The target was a CaiB/BaiF family protein from Myxococcota, or possibly one domain of such a protein. Its binding site consisted mostly of loops rich in tyrosine, histidine and serine, with a helical segment at one end.

Target sequence: MTPSDFEKRFQELAKSHAQVTANAGCLACERCERCTDSTFLKDCKNVARSHYCTSSTDCTECSHTTASTGCVACSHCERCERCTQSAYLVRCVACSGCTYCFGCVGLSKKDFHILNEPYERQEWFAKVAELRRALRI

Starting binder, a 79-residue minibinder: RLLELYEKFLSRLSPKQARRLRRLFRGAVDDDGVADKLRNDEDFVEALDELFMEYMGNASDEDFKIAHEFNMEILRLRR

Computed backbone of the complex, before any changes:
């Protein structure tokens, strides 16, 4: 068996397995239900066109999004709910078009906020590092 | 164009950080090649994100704007 033959047969097996789990168009996904067109998902449900997401539900067009629910077009978001078109959010709810926000609720087109209060960029990163240690997240 | 944003960001990095960035991309800075890596190469994505987070917290406002623009294009390709 040539290396090319081995790889071809291995990929056929992996493709067949993805079809059996009802996760259409997914690669390297573990313990997922009703996910489509995604890669590197772990413990996700009803997630589509997303990559590198873990423990997330009802998310679409996300990447590196963890422990989140109902997010759309988010990157590097964790513990978020119903956020859209956002990146680098932690523990946020109903934020849209936001970046670098921690513990924020209902904000639109804001950056560098903690608990809905604005911070200067370098102070934001320092404060978030402190909060992560204190909250163990 | 991703290449132009990449070269602009690269020019703002310290010698050590620039070496890290060049190693990650290894001359493949076209939209299709980078999008493929973003979706399929877990180590590439992790190393790139580490560099961004380290740089963005310590950069001047001007350097941050340059880095942010490149990072937003990367995130667009990742989605």

All structures and effects on binding described here came from computation, and none was checked by experiment. Each mutant was made from, and compared with, the working design, meaning the best binder up to that point. Substitution positions always refer to the binder.

## Mutant 1

N to F at position 71, in helix 5, replaced an amide that hydrogen-bonded to target Y88. Predicted binding was reduced, and the complex could not be modeled reliably. Phenylalanine cannot keep that bond and needs more room, either of which may have mattered.

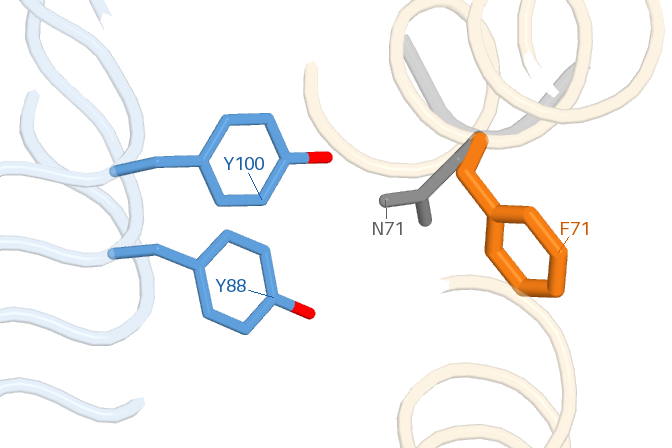
N to F at position 71 near target Y88 and Y100, with the old side chain in gray, the new one in orange and target residues in blue. Dashes in these pictures mark polar contacts in a single prediction; the description keeps to bonds found in a majority of the models.

## Mutant 2

The binder's terminal arginine lay against target A73 and hydrogen-bonded to target S75. With R to K at position 79, predicted binding was weaker, and the binder's placement became uncertain. Lysine retains the charge, so the longer reach or flat guanidinium group of arginine may have been important.

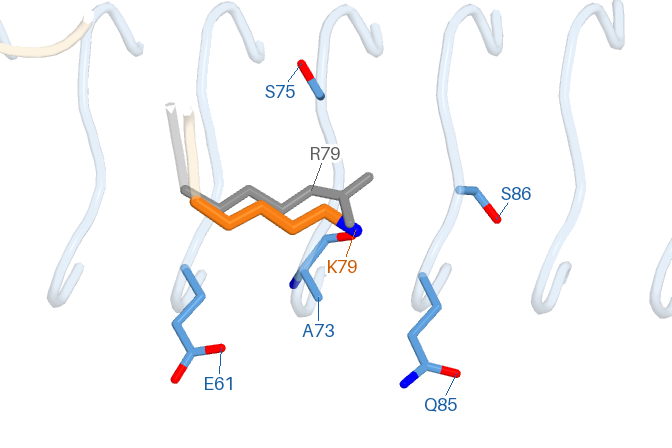
R to K at position 79, with target E61, A73 and S75.

## Mutant 3

This mutant combined R to Q at position 39, D to H at position 61 and R to H at position 78. Binder R39, in helix 3, touched target H51 and made backbone hydrogen bonds with target T39 and Y52. In helix 5, D61 formed a salt bridge with target R121, while R78 met target S63 and hydrogen-bonded to target H76. The mutant scored below the working design. It gave no dependable model, and the substitutions' effects could not be separated.

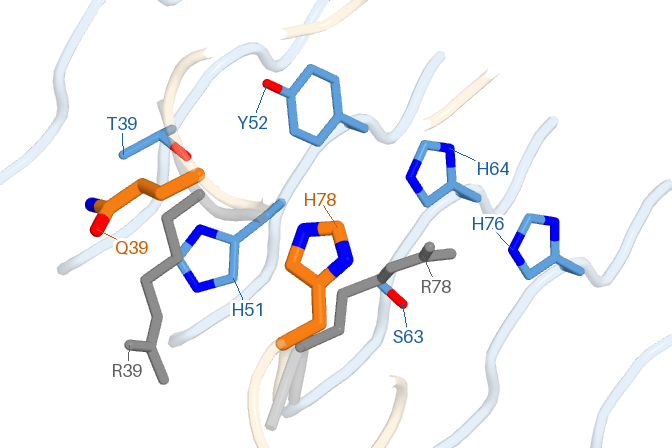
R to H at position 78 and R to Q at position 39, with target T39, H51, Y52, S63, H64 and H76.

## Mutant 4

R to E at position 78 reversed the charge of the side chain contacting target S63 and H76. Predicted binding was greatly improved, and this became the working design.

The glutamate hydrogen-bonded to target S63 and H64 and rested against target Y52. Hydroxyl and imidazole groups can donate hydrogen bonds, which probably made a carboxylate a good partner. Binder E42, M72 and L75 also gained packing on target F40, Y88 and H76, respectively, although hydrogen bonds from binder D49 to target H76 and from the binder M56 backbone to target R121 were lost.

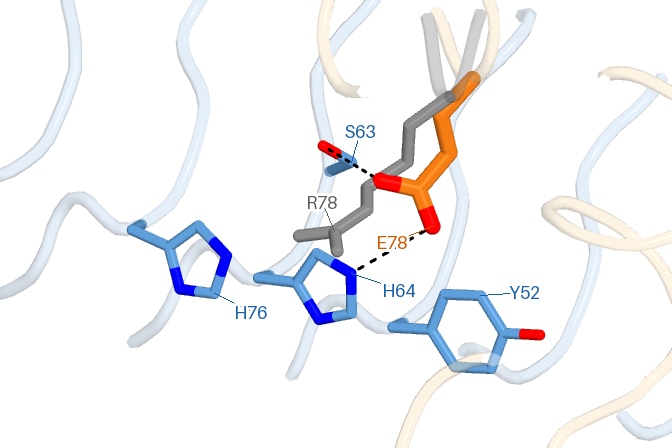
R to E at position 78, with target Y52, S63, H64 and H76.

## Mutant 5

H to K at position 68 replaced a helix 5 histidine lying against target Y100. The substitution was predicted to stabilize the complex and was carried forward. Lysine kept that contact, hydrogen-bonded to target T99 and formed a salt bridge with target D111. Its long chain apparently let it follow the tyrosine while delivering a positive charge to the aspartate.

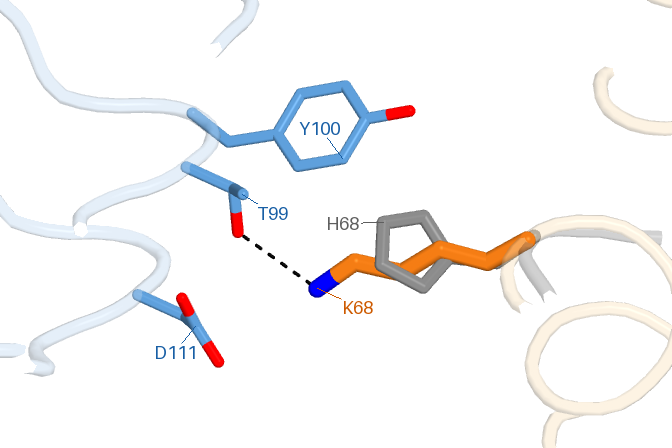
H to K at position 68, with target T99, Y100 and D111.

## Mutant 6

R to H at position 39, K to H at position 68 and E to S at position 78 altered side chains contacting target H51, target T99, Y100 and D111, and target Y52, S63 and H64, respectively. Predicted binding was much weaker.

Binder H39 gained a hydrogen bond to target H51, but H68 lost the salt bridge and S78 bonded only to target S63. Packing by binder M72 and L75 also diminished. Histidine had already scored below lysine at position 68, so that reversal probably contributed.

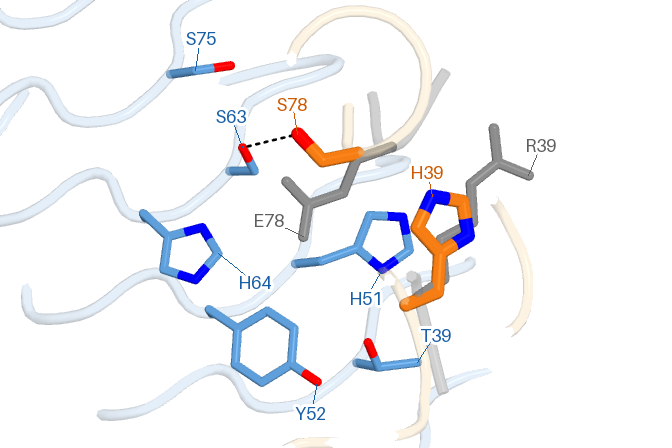
R to H at position 39 and E to S at position 78, with target T39, H51, Y52, S63 and H64.

## Mutant 7

D to Q at position 61 replaced the aspartate paired with target R121, and was predicted to impair binding. Glutamine only grazed the arginine. The likely cost was the salt bridge, which a neutral amide cannot form.

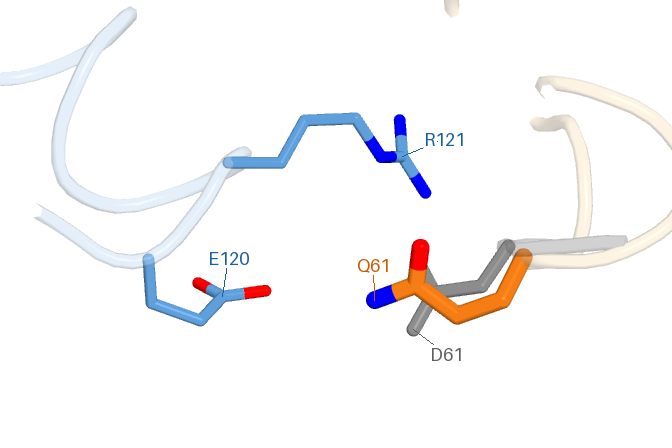
D to Q at position 61, with target E120 and R121.

## Mutant 8

A to P at position 59, F to N at position 64 and K to R at position 68 were introduced together. The backbone of binder A59, in a loop, bonded to target R121. In helix 5, F64 nestled among target Y100, F112, R121 and F125, and K68 engaged target T99, Y100 and D111. The mutant scored far below the working design.

Proline lost the backbone bond, asparagine packed only against target R121, and arginine lay on target F112 without bridging to D111. Any of these losses could have contributed.

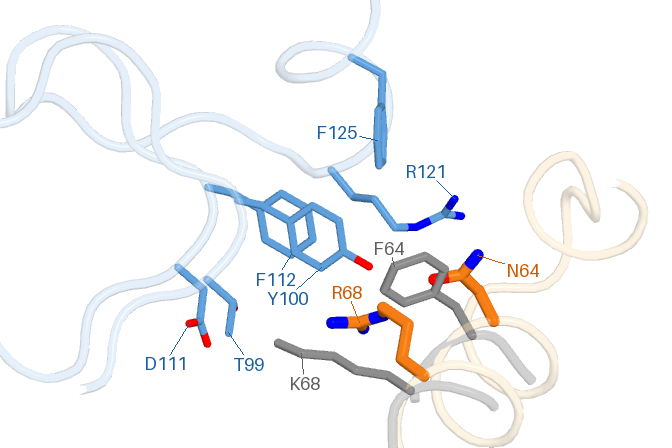
K to R at position 68 and F to N at position 64, with target Y100, D111, F112, R121 and F125.

## Mutant 9

E to N at position 78 put a shorter, neutral side chain in place of the glutamate bonded to target S63 and H64. Predicted binding was sharply reduced. Asparagine scarcely reached either residue, and binder L75 lost its packing on target H76. Hydrogen bonds gained by binder R39 and M56 apparently did not make up for the missing reach and charge.

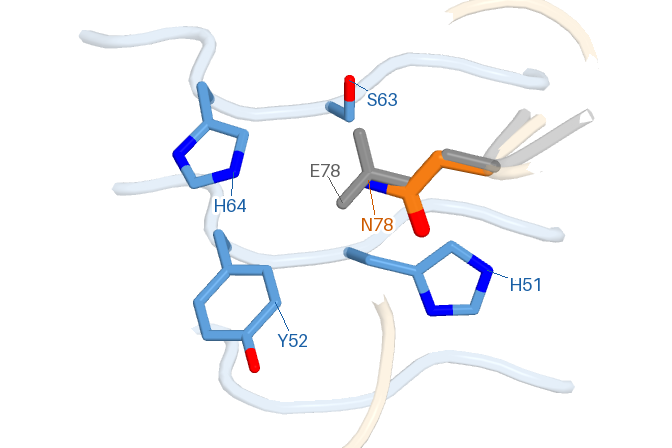
E to N at position 78, with target H51, Y52, S63 and H64.

## Mutant 10

Binder L38, in helix 3, made a backbone hydrogen bond with target Y52. L to E at position 38 was predicted to destabilize the complex severely, and no convincing arrangement emerged. The contacts did not explain this, since glutamate has the same backbone. The leucine may have supported the binder's own fold.

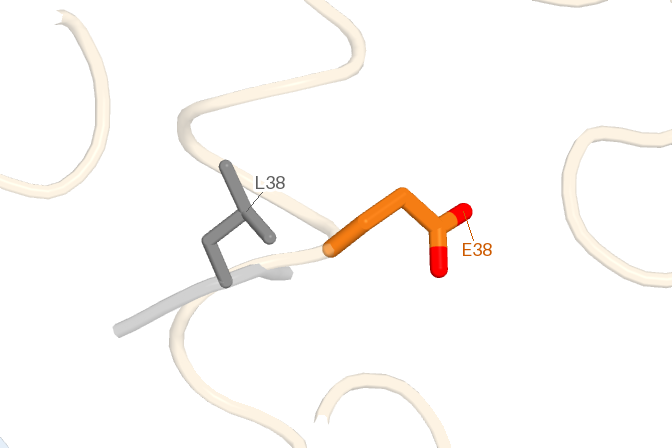
L to E at position 38, overlaid on the working design, with no target residue near enough to be drawn.

## Mutant 11

E to A at position 78 trimmed the side chain contacting target Y52, S63 and H64 to a methyl group. Predicted binding was far weaker. Alanine made only glancing contact with target H51 and S63, and binder R79 lost its packing on target C62. This suggested that the benefit in mutant 4 came from the glutamate itself, beyond simply removing arginine.

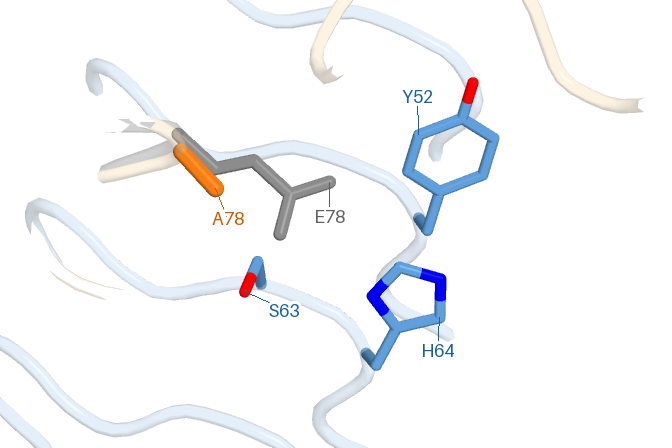
E to A at position 78, with target Y52, S63 and H64.

## Mutant 12

The substitutions were K to R at position 8, L to I at position 75 and E to A at position 78. Binder K8, in helix 1, had no persistent target contact; L75 lay against target S75, H76 and Y88; and E78 bonded to target S63 and H64. Predicted binding was greatly reduced, with no trustworthy model of the complex. Alanine alone had caused a large predicted loss, so little could be inferred about the other substitutions.

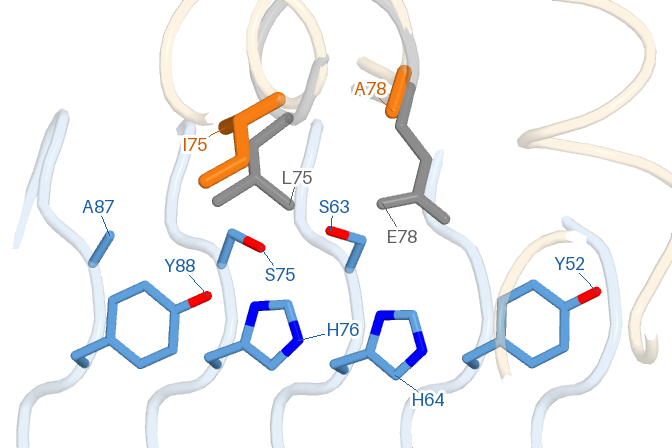
L to I at position 75 and E to A at position 78, with target Y52, S63, H64, S75, H76 and Y88.

## Mutant 13

This mutant carried D to E at position 41, D to N at position 61 and R to P at position 79. Binder D41, in a loop, merely brushed target Y52, and D61 paired with target R121. Binder R79 lay along target E61, C62, A73 and C74 and hydrogen-bonded to target S75. The combination was predicted to impair binding severely and left the binding geometry unresolved. Earlier single substitutions made positions 61 and 79 plausible contributors.

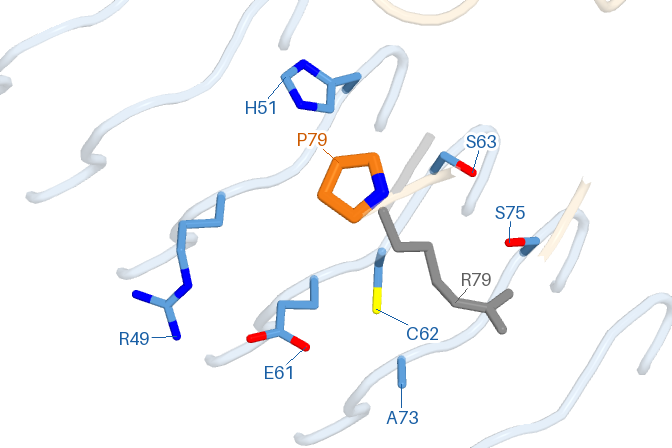
R to P at position 79, with target E61, C62, A73 and S75.

## Mutant 14

E to R at position 42 and D to E at position 49, both in helix 4, accompanied F to L at position 64. Binder E42 rested on target F40 and Y52, D49 skimmed target H64 and H76, and F64 met target Y100, F112, R121 and F125. The mutant scored far below the working design.

Binder R42 kept its predecessor's packing and E49 gained a hydrogen bond to target H76, but L64 packed only against target R121. Lost aromatic contacts were a likely cause, though the substitution was not isolated.

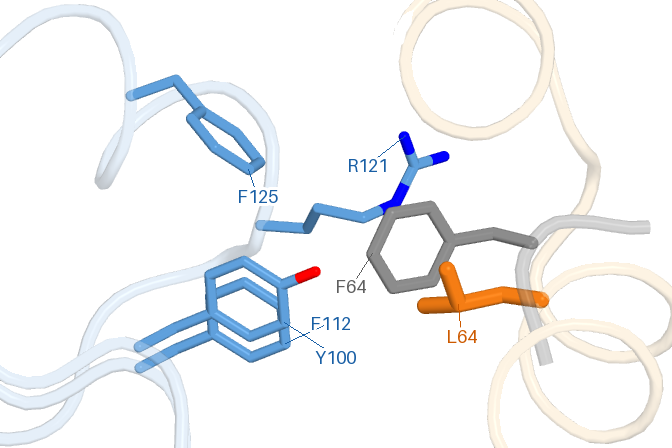
F to L at position 64, with target Y100, F112, R121 and F125.

## Mutant 15

F to D at position 64 exchanged the ring among target Y100, F112, R121 and F125 for a small acid. Predicted binding was much weaker, and the binder could not be placed with confidence. Despite the nearby arginine, this largely aromatic patch seemed to need a broad nonpolar surface, consistent with the packing lost by asparagine and leucine.

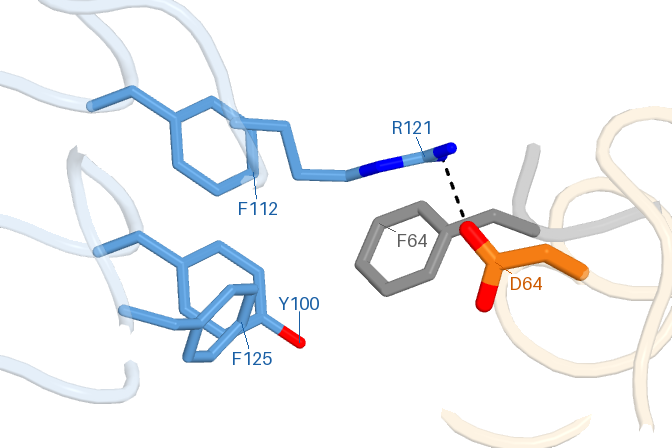
F to D at position 64, with target Y100, F112, R121 and F125.

## Mutant 16

R to S at position 39 shortened a residue that leaned on target H51 and made a backbone hydrogen bond with target T39. Predicted binding was reduced. The backbone bond survived but the packing did not, suggesting that serine was too short to cover the histidine.

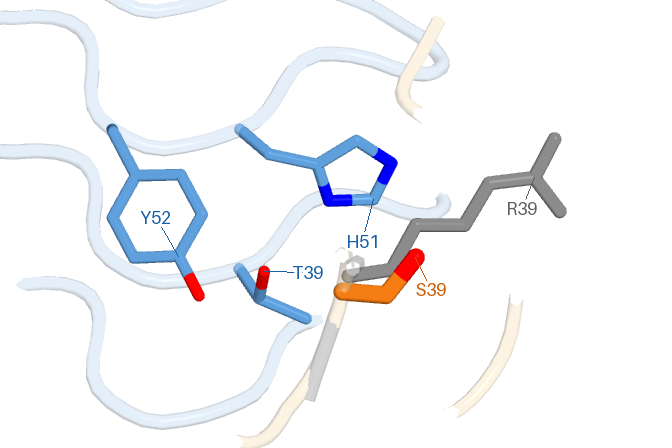
R to S at position 39, with target T39, H51 and Y52.

## Mutant 17

E to L at position 42, K to N at position 68 and E to D at position 78 changed residues contacting target F40 and Y52, target T99, Y100 and D111, and target Y52, S63 and H64, respectively. Together they were predicted to destabilize the complex greatly.

Leucine lost target F40, and asparagine hydrogen-bonded to target Y100 but formed no salt bridge. Aspartate bonded to target S63 without reaching H64, hinting that length mattered as well as charge, although its share of the loss was unknown.

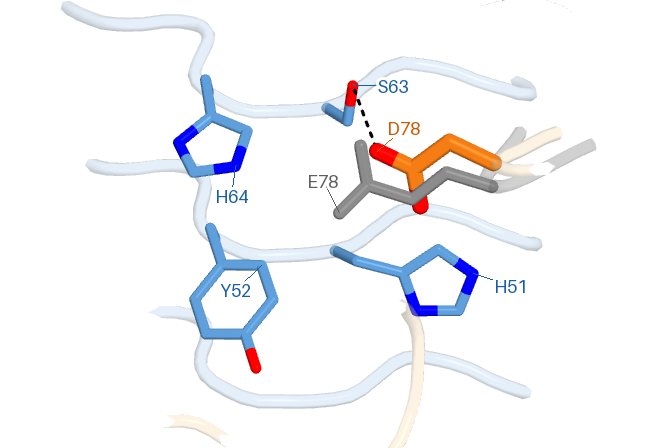
E to D at position 78, with target H51, Y52, S63 and H64.

## Mutant 18

E to N at position 54, G to Q at position 57 and N to D at position 71 were combined. The first two sites, in helix 4, had no lasting target contact, while binder N71 hydrogen-bonded to target Y88. Predicted binding was improved, and all three substitutions were retained.

Binder Q57 packed against target F125 and made a backbone hydrogen bond with target R121, as did the backbones of binder M56 and S60. Binder D71 kept the bond to target Y88 and added packing, whereas N54 still made no consistent contact. Closer engagement of R121 and F125 may have helped, but no substitution could be credited individually.

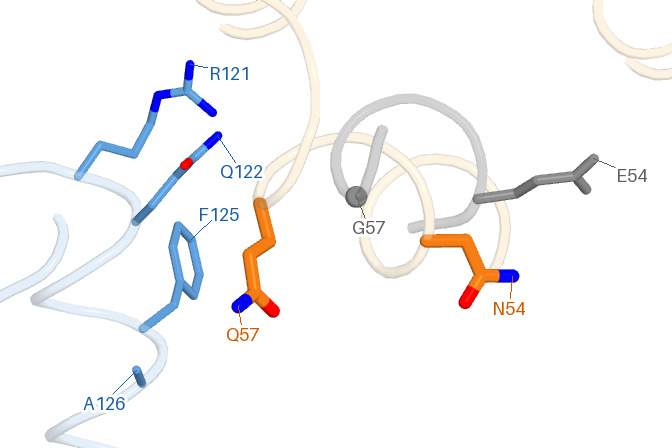
G to Q at position 57 and E to N at position 54, with target R121, Q122, F125 and A126.

## The resulting design

Mutant 18 was the best design overall, with a confidently modeled interface and predicted binding far stronger than at the start. It carried N54, Q57, K68, D71 and E78.

Final sequence: RLLELYEKFLSRLSPKQARRLRRLFRGAVDDDGVADKLRNDEDFVEALDELFMNYMQNASDEDFKIAKEFDMEILRLER

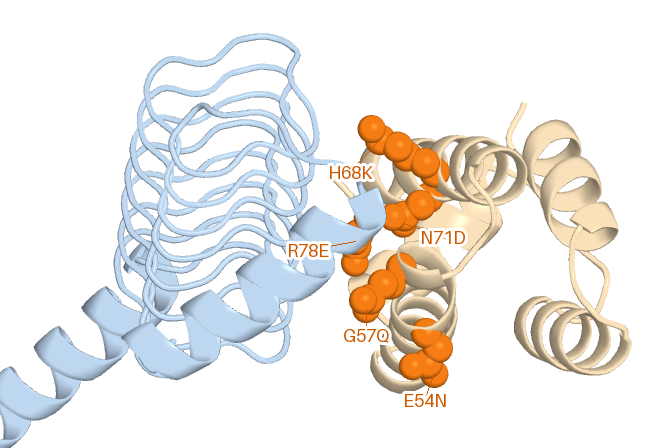
The final complex, with the target in pale blue, the binder in pale orange and side chains differing from the start as orange spheres.

The predictions favored an interface carried mainly by binder helix 5. They preferred glutamate at position 78 to reach target S63 and H64, lysine at 68 to pair with target D111, aspartate at 61 for target R121, and phenylalanine at 64 against target Y100 and F112. Arginine was favored at 79, beside target S75, and at 39, over target H51, as was leucine at 38. A small hydrogen-bonding side chain at 71 suited target Y88, with binder M72 and L75 packing nearby. Glutamine at 57, against target F125, was supported only in combination.

The predictions argued against shortening or neutralizing the side chain at 78, breaking the salt bridges at 61 and 68, removing the ring at 64, or introducing phenylalanine at 71 or glutamate at 38. Keeping the charge was not always enough, as lysine at 79 showed, so side-chain length and shape also appeared to matter.